Q: The target is a bacterial nuclease toxin of the HNH/Endo VII superfamily, from Eubacteriales: MKGYNSDYGGGGNGKAVNGEDYNGAGSKSVGRVDSVNITADVHSVPTTGEPNSVSKNYKDGKLDSERYYDGDGNAYLDIDYSDHGNPKTHPKVPHEHNIWFDNDGGFHRGRDKGINK

The starting antibody Fv, numbered sequentially along each chain: VH: EVQLQESGPSLVKPSQTLSLTCSVTGDSITSGPQSWIRKFPGNKLEYMGYISSRGRAYYHPSLKSRISITRDTSKNQHYLQLSSVTTEDTATYYCANGPMQYWGEGTLVTVSA VL: DIVLTQSPATLSVTPGDSVSLSCRASQSKEINVHWYQQKSHESPRLLIKYNSKLASGIPSRFSGSGSGTDFTLSINSVETEDFGMYFCQQNSGVKFTFGGGTKLEIK

Here is the predicted structure of the unmutated complex.
Amino acid sequence: MKGYNSDYGGGGNGKAVNGEDYNGAGSKSVGRVDSVNITADVHSVPTTGEPNSVSKNYKDGKLDSERYYDGDGNAYLDIDYSDHGNPKTHPKVPHEHNIWFDNDGGFHRGRDKGINK
Amino acid sequence: EVQLQESGPSLVKPSQTLSLTCSVTGDSITSGPQSWIRKFPGNKLEYMGYISSRGRAYYHPSLKSRISITRDTSKNQHYLQLSSVTTEDTATYYCANGPMQYWGEGTLVTVSA
Amino acid sequence: DIVLTQSPATLSVTPGDSVSLSCRASQSKEINVHWYQQKSHESPRLLIKYNSKLASGIPSRFSGSGSGTDFTLSINSVETEDFGMYFCQQNSGVKFTFGGGTKLEIK
């Protein structure tokens, strides 16, 4: 994605198996990453994606979040790098959310929590 | 290279349970999703369901009451059971590995009295 | 459930023609569309994943586009080996559905 600024709020230095860069915030919750996808200014990020990948989601040229997909292509972790313009209504960034699917395939995103270092 | 092969009966009577096996070589069935798909006469495909890398099964809602997908990781096989079949279940059945990147050759199952 | 409607049902073309196959979703949700080819007596073959990404080993004359409810598979300069059935498929979470298919046949 030419023309976008580098990572926002990042101190991470994650590198996918194919050599592409992502942030990860140093989180131990991040599993295998084979490839990186980039999206910008989307309304919502898909709940499924390429197996063992991360989607780097930009807003206004800045890294807003990363969504991690497991070997089944299911999202399992979000890392937010943006305070969404109002840090008083959002916890300290970066933070992470666990993601899971229930028995009927319902999508669930847990509450924010500090990066699992 | 990943190879998949379906096996099971080619003829099943109405009201019986259709049981198929997918044998996988070249990769572990725990490395990604393992799916079942069928093709009806008239070239219509239906995604039936899958078993996840962690062993959880997810099913198409129209089949949920009569489908079961299970696996045996020591044999590197996964299994389809479809109960209470009717002639409308006549189809070619495929198994697929990963995000449906690798497919078996398919096996025709006819449901007939 | 999301229904995928493919059109046209049959498309008759001469090798060398460029064509577009349509897939329309009944709902605009967080979906990705994947495209498969199935030739006579063969298993389906993945062509395009995640709306627009070319699958490994697939010739560059195939391309995909679209978002929301409207998705397109394009074939630039159809070759004789391209005749067969084409299916779109979506996943919304863990629920997967296929379109009804388009038959690409020689005129």
């Amino acid at each position: 994605m030419k023309g976008y600024n580098s990572d926002y709020g990042g101190g991470g230095n994650g590198k996918a198996v194919n050599g592409e860069d992502y942030n990860g915030a140093g989180s131990k919750s991040v599993g295998r990453v084979d490839s990186v996808n980039i999206t910008a200014d989307v309304h919502s990020v898909p709940t499924t994606g390429e197996p063992n990948s991360v989607s780097k989601n930009y807003k206004d040229g800045k890294l807003d979040s990363e969504r991690y997909y497991d070997g089944d292509g299911n999202a399992y972790l979000d890392i937010d790098y943006s305070d969404h313009g109002n840090p008083k209504t959002h916890p300290k960034v970066p933070h992470e959310h666990n993601i899971w699917f229930d028995n009927d395939g319902g999508f669930h995103r847990g509450r924010d929590k500090g990066i699992n270092k | 290279e990943v190879q998949l092969q379906e096996s099971g009966p080619s003829l099943v009577k109405p009201s019986q349970t259709l049981s198929l096996t997918c044998s996988v070589t070249g990769d572990s069935i725990t490395s990604g999703p393992q799916s079942w798909i069928r093709k009806f006469p008239g070239n219509k495909l239906e995604y039936m369901g899958y078993i996840s890398s962690r062993g959880r099964a997810y099913y198409h809602p129209s089949l949920k009451s009569r489908i079961s997908i299970t696996r045996d990781t020591s044999k590197n096989q996964h299994y389809l059971q479809l109960s209470s079949v009717t002639t409308e279940d006549t189809a070619t059945y495929y198994c697929a590995n990963g995000p449906m990147q690798y497919w078996g050759e398919g096996t025709l199952v006819t449901v007939s009295a | 459930d999301i229904v995928l409607t493919q059109s046209p049902a049959t498309l008759s073309v001469t090798p060398g023609d460029s064509v577009s196959l349509s897939c329309r979703a009944s709902q605009s949700k967080e979906i990705n569309v994947h495209w498969y080819q199935q030739k006579s007596h063969e298993s389906p073959r993945l062509l395009i994943k995640y709306n627009s990404k070319l699958a490994s080993g697939i010739p560059s004359r195939f391309s995909g586009s679209g978002s929301g409810t409207d998705f397109t598979l394009s074939i630039n300069s159809v070759e004789t080996e391209d005749f067969g059935m084409y299916f779109c498929q979506q996943n919304s979470g863990v629920k997967f559905t296929f379109g009804g298919g388009t038959k690409l046949e020689i005129k």

All structures and all gains or losses in binding discussed here are computed, not measured.

What happens with VH Y50F/P99K plus VL E30R/N32R?

A: This variant is predicted to impair binding. In the parent sequence, VL E30 rests against target S44 and P46, while VL N32 grazes P46 and T48. VH Y50 and P99 only brush target N74 and P51. Two long, positive arginines may crowd that uncharged stretch of loop, but the variant cannot be placed reliably, and no single mutation can be blamed.

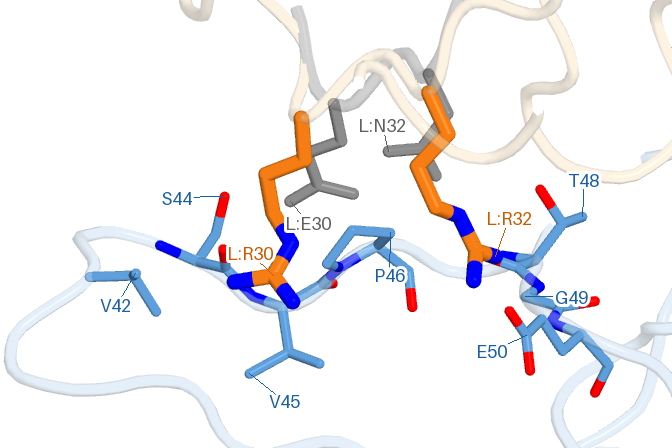
VL E30R/N32R overlaid on the parent pose near target S44, P46 and T48, with old side chains gray, new ones orange and target residues blue. Only one of the repeated predictions is pictured each time, with dashes for its possible hydrogen bonds; the text counts only contacts that most of the models share.

Q: What about VH S31N/S52H with VL G93P/V94I?

A: Predicted affinity is lower. The two VH serines sit at the edge of target G71 and D72, and VL G93 and V94, in CDR-L3, lie near target F101. Every replacement is larger, and proline also restricts the backbone, so space may be short. Without a dependable model of the complex, that remains a guess.

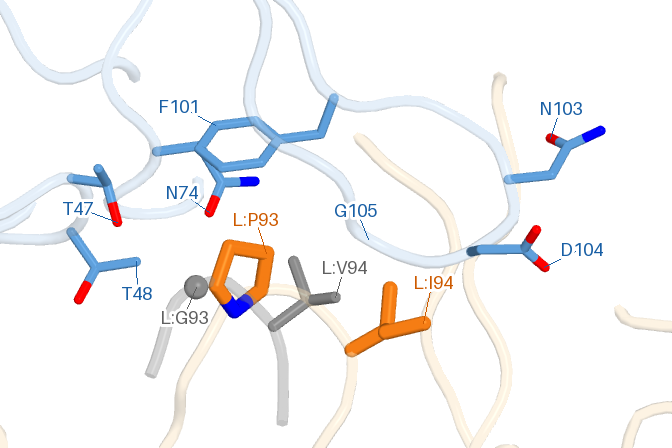
VL G93P/V94I near target T47, T48, F101 and G105.

Q: And VH S52R/Y58F with VL Y50R/N91V?

A: That combination is expected to hurt, and its position on the target is uncertain. Three of the original residues make only glancing contact. The exception is VL Y50 in CDR-L2, which lies against target G49 and E50 and hydrogen-bonds to the G49 backbone. Arginine might pair with the glutamate, but it gives up the aromatic ring.

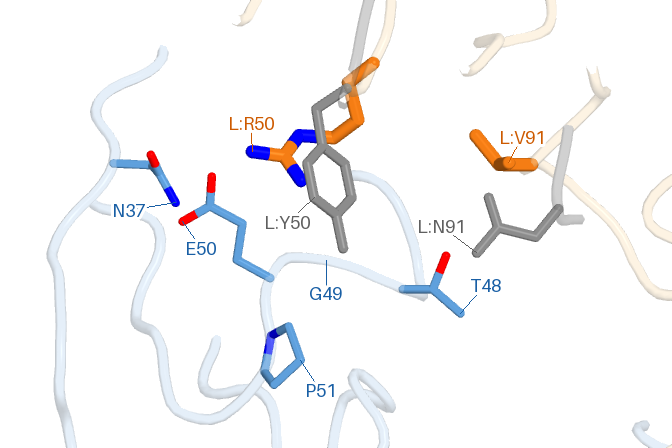
VL Y50R/N91V overlaid on the parent pose near target T48, G49 and E50.

Q: How does VH S53D/R54K/Y58F with VL Y50R fare?

A: It is predicted to impair binding, with no trustworthy pose. VH S53 in CDR-H2 normally hydrogen-bonds to target D72 through both backbone and side chain, so an aspartate there could set one negative charge against another. VH R54 and Y58 are peripheral, but the VL Y50 ring is also gone, which leaves the cause open.

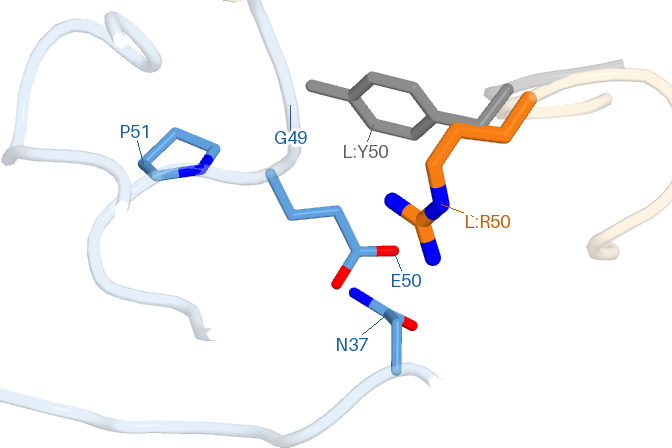
VL Y50R overlaid on the parent pose beside target G49, E50 and P51.

Q: What does VH Y50F do alone?

A: Predicted affinity drops. This CDR-H2 tyrosine only skims target N74, yet removing its hydroxyl leaves the complex without a convincing placement. A polar group may suit the neighboring asparagine, though so faint a contact does not really explain the result.

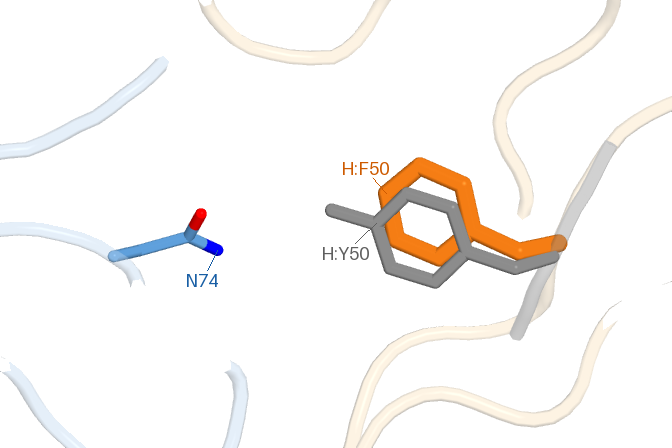
VH Y50F overlaid on the parent pose beside target N74.

Q: And VL K53W?

A: It is expected to hurt. The CDR-L2 lysine forms a salt bridge with target E50 and a hydrogen bond with N37. Tryptophan is bulky and neutral, and the variant has no reliable pose. The likely reading is that this spot favors a flexible, positive side chain.

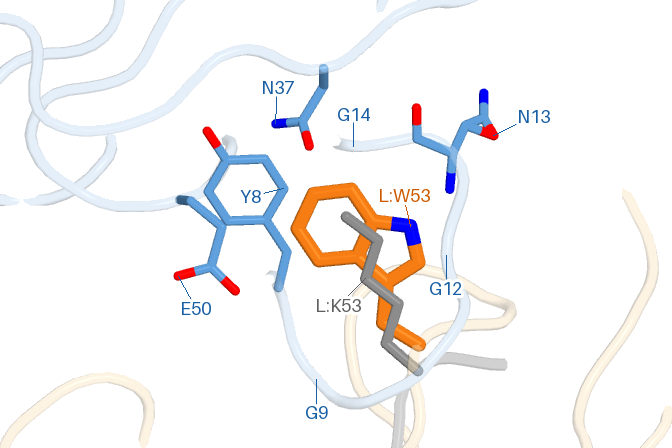
VL K53W with target N37, E50 and nearby residues including Y8.

Q: What about VL E30H/Y50K/K53H/K95N?

A: Predicted affinity is lower, and the binding geometry is unresolved. The mutations replace VL Y50 and K53, which both engage target E50, along with VL E30 beside target P46 and VL K95 at the fringe of D104. Histidine is mostly neutral, and the new lysine apparently does not compensate, though the individual effects cannot be separated.

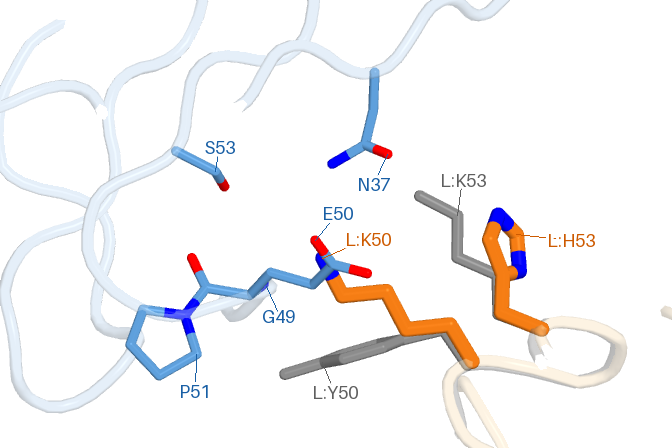
VL Y50K/K53H overlaid on the parent pose near target N37, G49 and E50.

Q: What does VL N91D do?

A: It is predicted to improve binding. The CDR-L3 asparagine hardly reaches target T48, whereas aspartate nestles against it and forms a hydrogen bond, plausibly because a carboxylate is a good acceptor for threonine. Elsewhere, VH Y50 gains a hydrogen bond to target N74, VH R56 gains one to the F101 backbone, and VL K49 forms a salt bridge with E50. This variant becomes the parent sequence.

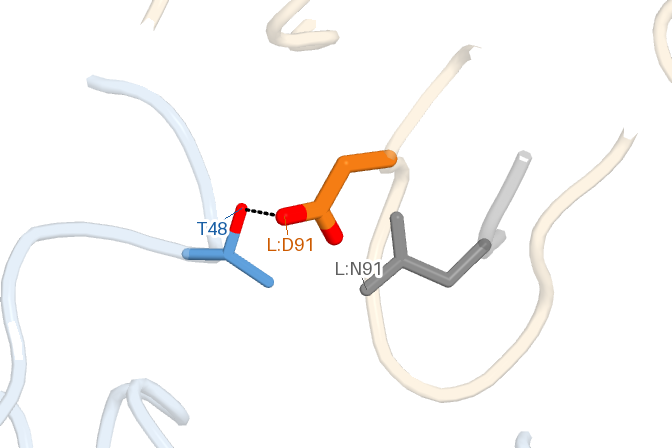
VL N91D beside target T48.

Q: What about VL N32G?

A: Predicted affinity is much lower. In the current parent sequence, this CDR-L1 asparagine hydrogen-bonds to both the backbone and side chain of target T48. Glycine removes the amide and may loosen the loop, and the variant no longer has a credible pose.

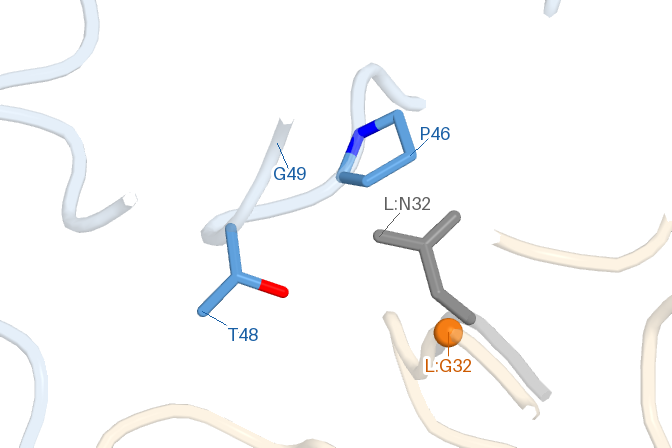
VL N32G near target P46, T48 and G49.

Q: And VH R56F?

A: The mutation is expected to hurt. This CDR-H2 arginine hydrogen-bonds to the backbone of target F101 and D102, and to N103. Phenylalanine has no side-chain donors and makes no lasting contact, and the bond from VH Y50 to target N74 disappears too. Despite the nearby target phenylalanine, this position seems to call for polar reach.

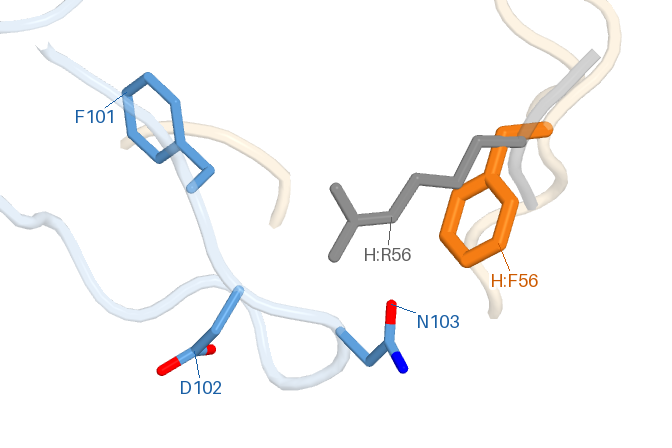
VH R56F near target F101, D102 and N103.

Q: How does VL G93N fare?

A: Predicted affinity rises. Glycine only brushes the target, while the asparagine amide supplies a hydrogen bond to target T47, a likely source of the gain. VL E30 and K53 also settle against target P46 and E50, respectively, although VL K49 loses its salt bridge and VL D91 sits less snugly on T48. The mutation joins the parent sequence.

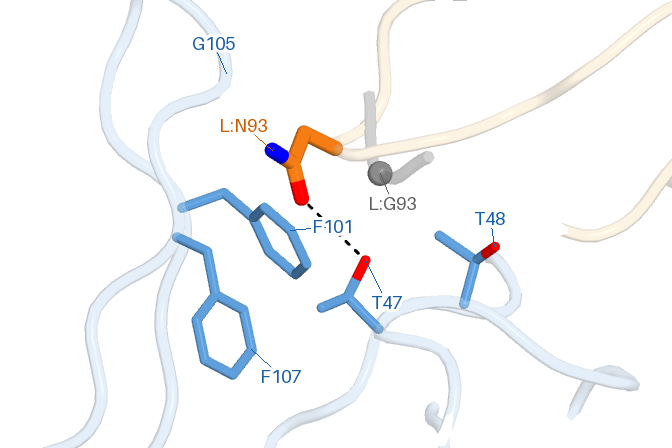
VL G93N near target T47, T48 and F101.

Q: What happens with VH G98R/P99I plus VL K29V/V94L?

A: Together they are expected to help. Neither original CDR-H3 residue holds a steady contact, but VH R98 now hydrogen-bonds to the backbone of target D72, and VH I99 leans on target P51. VL L94 keeps valine's contacts with target F101 and G105 and extends to T48, while VL V29 just grazes P46.

Around them, VL E30 shifts from target S44 to V42, VL S92 meets P46, and VL Y50 adds a bond to the E50 backbone. VL N32 and D91 each lose a hydrogen bond to T48. Longer side chains bridging gaps may explain the net gain, though none earns individual credit. All four mutations carry forward.

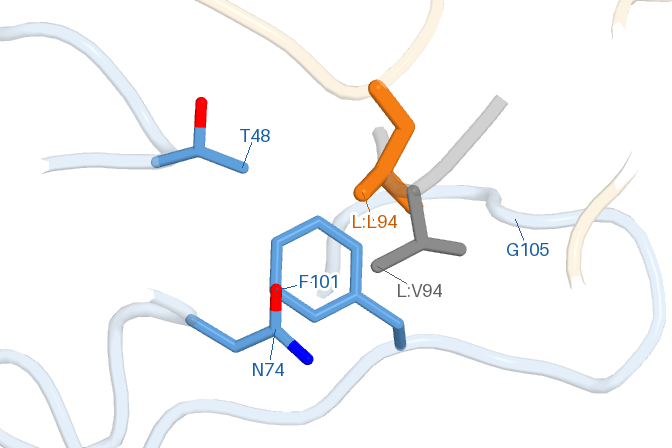
VL V94L among target T48, N74, F101 and G105.

Q: What about VH S52P with VL Y50N/S92F/L94P?

A: This is predicted to impair binding severely, and no dependable pose emerges. VL Y50 loses the ring that covers target G49 and E50, and VL L94 loses its reach across T48, F101 and G105. VL S92, which pairs backbone to backbone with target T47, becomes bulky. The prolines may also distort CDR-L3 and CDR-H2, so there are several possible causes.

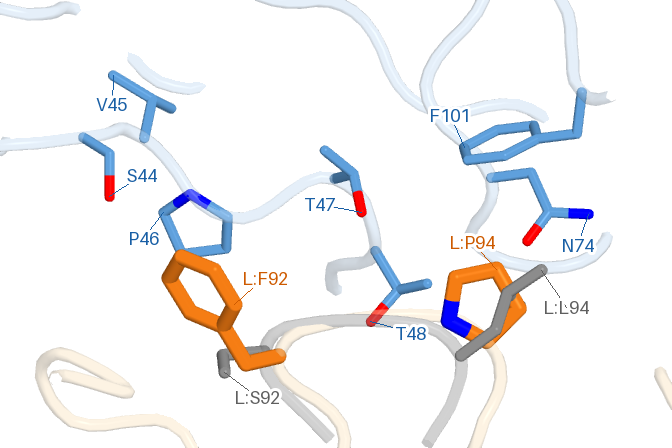
VL S92F/L94P near target P46, T47, T48 and F101.

Q: And VH P33G/Y58L with VL D91G/N93D?

A: Predicted affinity falls sharply. VH Y58 lies against target F101 and G105, and leucine keeps only G105. VH G33 trades proline's snug fit on target D72 for a backbone hydrogen bond. VL G91 retains the backbone bond to target T48, and VL D93, like the asparagine at this stage, only skims T47 and T48. Lost aromatic contact and more flexible loops may contribute, but the contacts hardly account for so large a drop, especially as VH R98 gains a bond to target N74.

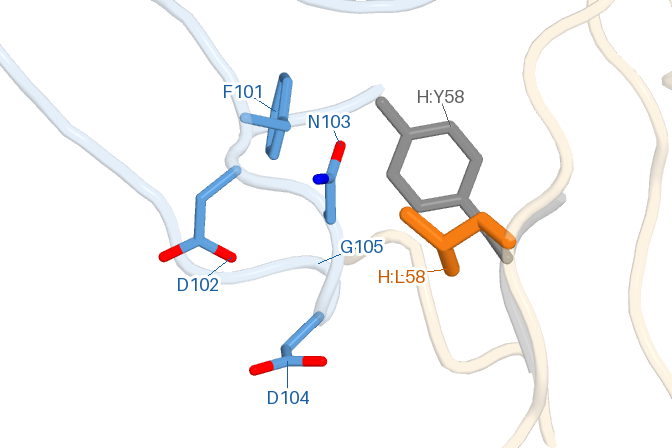
VH Y58L near target F101, N103 and G105.

Q: What does VH P33A do?

A: It is predicted to improve binding. Proline in CDR-H1 rests on target D72 but has no backbone NH to donate. Alanine keeps that contact and adds a backbone hydrogen bond. Glycine makes such a bond too, but lacks the methyl group, so alanine seems to combine both advantages. VH R98 also closes onto D72 and bonds to the target G49 backbone. The parent sequence takes on this mutation.

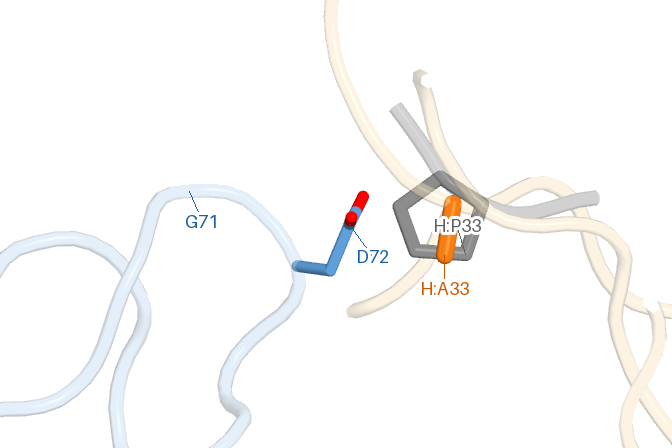
VH P33A beside target G71 and D72.

Q: What about VH G32S/A33I/S53G with VL S92N?

A: The variant is expected to hurt considerably, and the antibody shifts on the target. VH I33 still touches target D72 but loses the backbone bond, VH G53 lacks serine's side-chain bond to it, and VH S32 remains marginal. VL N92 keeps a backbone bond to target T47 but gives up P46 and T48. The VH R56 bond to target N103 and the VH Y58 contact with F101 also vanish. Disturbing both the D72 and T47 regions probably unseats the interface.

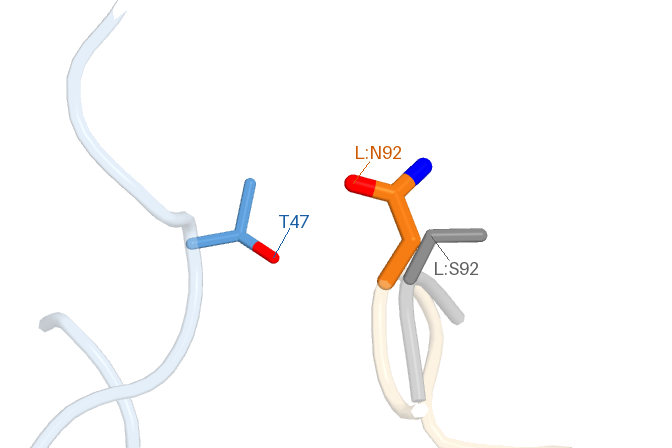
VL S92N beside target T47, with the parent antibody overlaid on the new pose.

Q: And VH Q101N?

A: Predicted affinity is essentially unchanged. Neither glutamine nor the shorter asparagine at this CDR-H3 position makes sustained contact with the target, which fits the lack of effect. The parent sequence keeps glutamine.

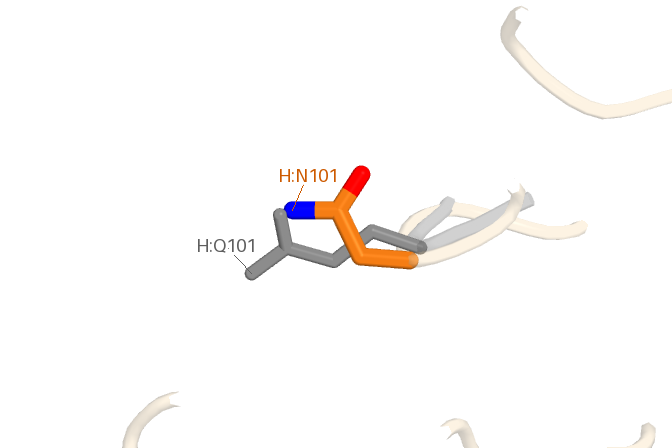
VH Q101N, with no target residue close enough to be drawn.

Q: Which design comes out best overall?

A: It carries VH P33A/G98R/P99I and VL K29V/N91D/G93N/V94L. Its interface is modelled with confidence, and its predicted affinity is far higher than that of the starting Fv. Its sequence is: VH: EVQLQESGPSLVKPSQTLSLTCSVTGDSITSGAQSWIRKFPGNKLEYMGYISSRGRAYYHPSLKSRISITRDTSKNQHYLQLSSVTTEDTATYYCANRIMQYWGEGTLVTVSA VL: DIVLTQSPATLSVTPGDSVSLSCRASQSVEINVHWYQQKSHESPRLLIKYNSKLASGIPSRFSGSGSGTDFTLSINSVETEDFGMYFCQQDSNLKFTFGGGTKLEIK

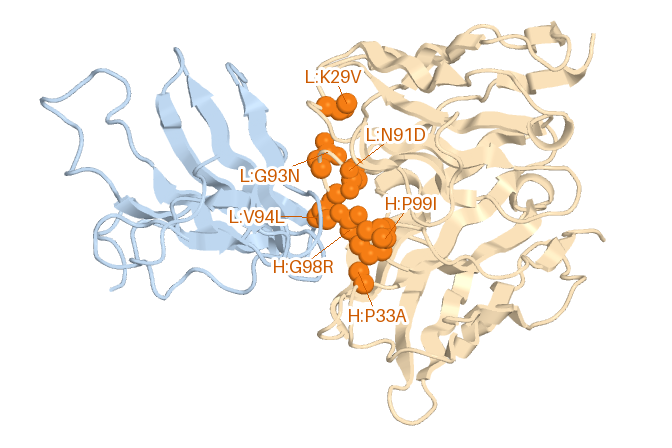
The final complex, with the target pale blue, the antibody pale orange and side chains that differ from the start as orange spheres.

Q: What does this target want from a binder?

A: The predictions favor small or polar residues along the target loop from P46 to T48. VL N32 bonds to the T48 backbone, while VL D91, S92 and N93 hold the loop through their own backbones. Aspartate at VL 91 and asparagine at VL 93 are each predicted to help, although their first side-chain bonds do not persist. Target G49 and E50 suit the ring of VL Y50 and the positive charge of VL K53.

Around target D72, the favored arrangement is hydrogen-bond donors: a small VH A33 with a free backbone NH, VH S53, and the long VH R98. Target N74 pairs with VH Y50, N103 with VH R56, and D104 with the framework lysine VH K64. Nonpolar contact comes from VH Y58 and VL L94 on target F101 and G105, and from VH I99 on P51.

The single mutations argue against removing the VH Y50 hydroxyl or the VL N32 amide, and against replacing VL K53 or VH R56 with aromatic residues. Less certainly, since they appear only in combinations, the predictions disfavor prolines in CDR-L3, larger residues at VL 92, an acid at VH 53, and loss of the VL Y50 ring.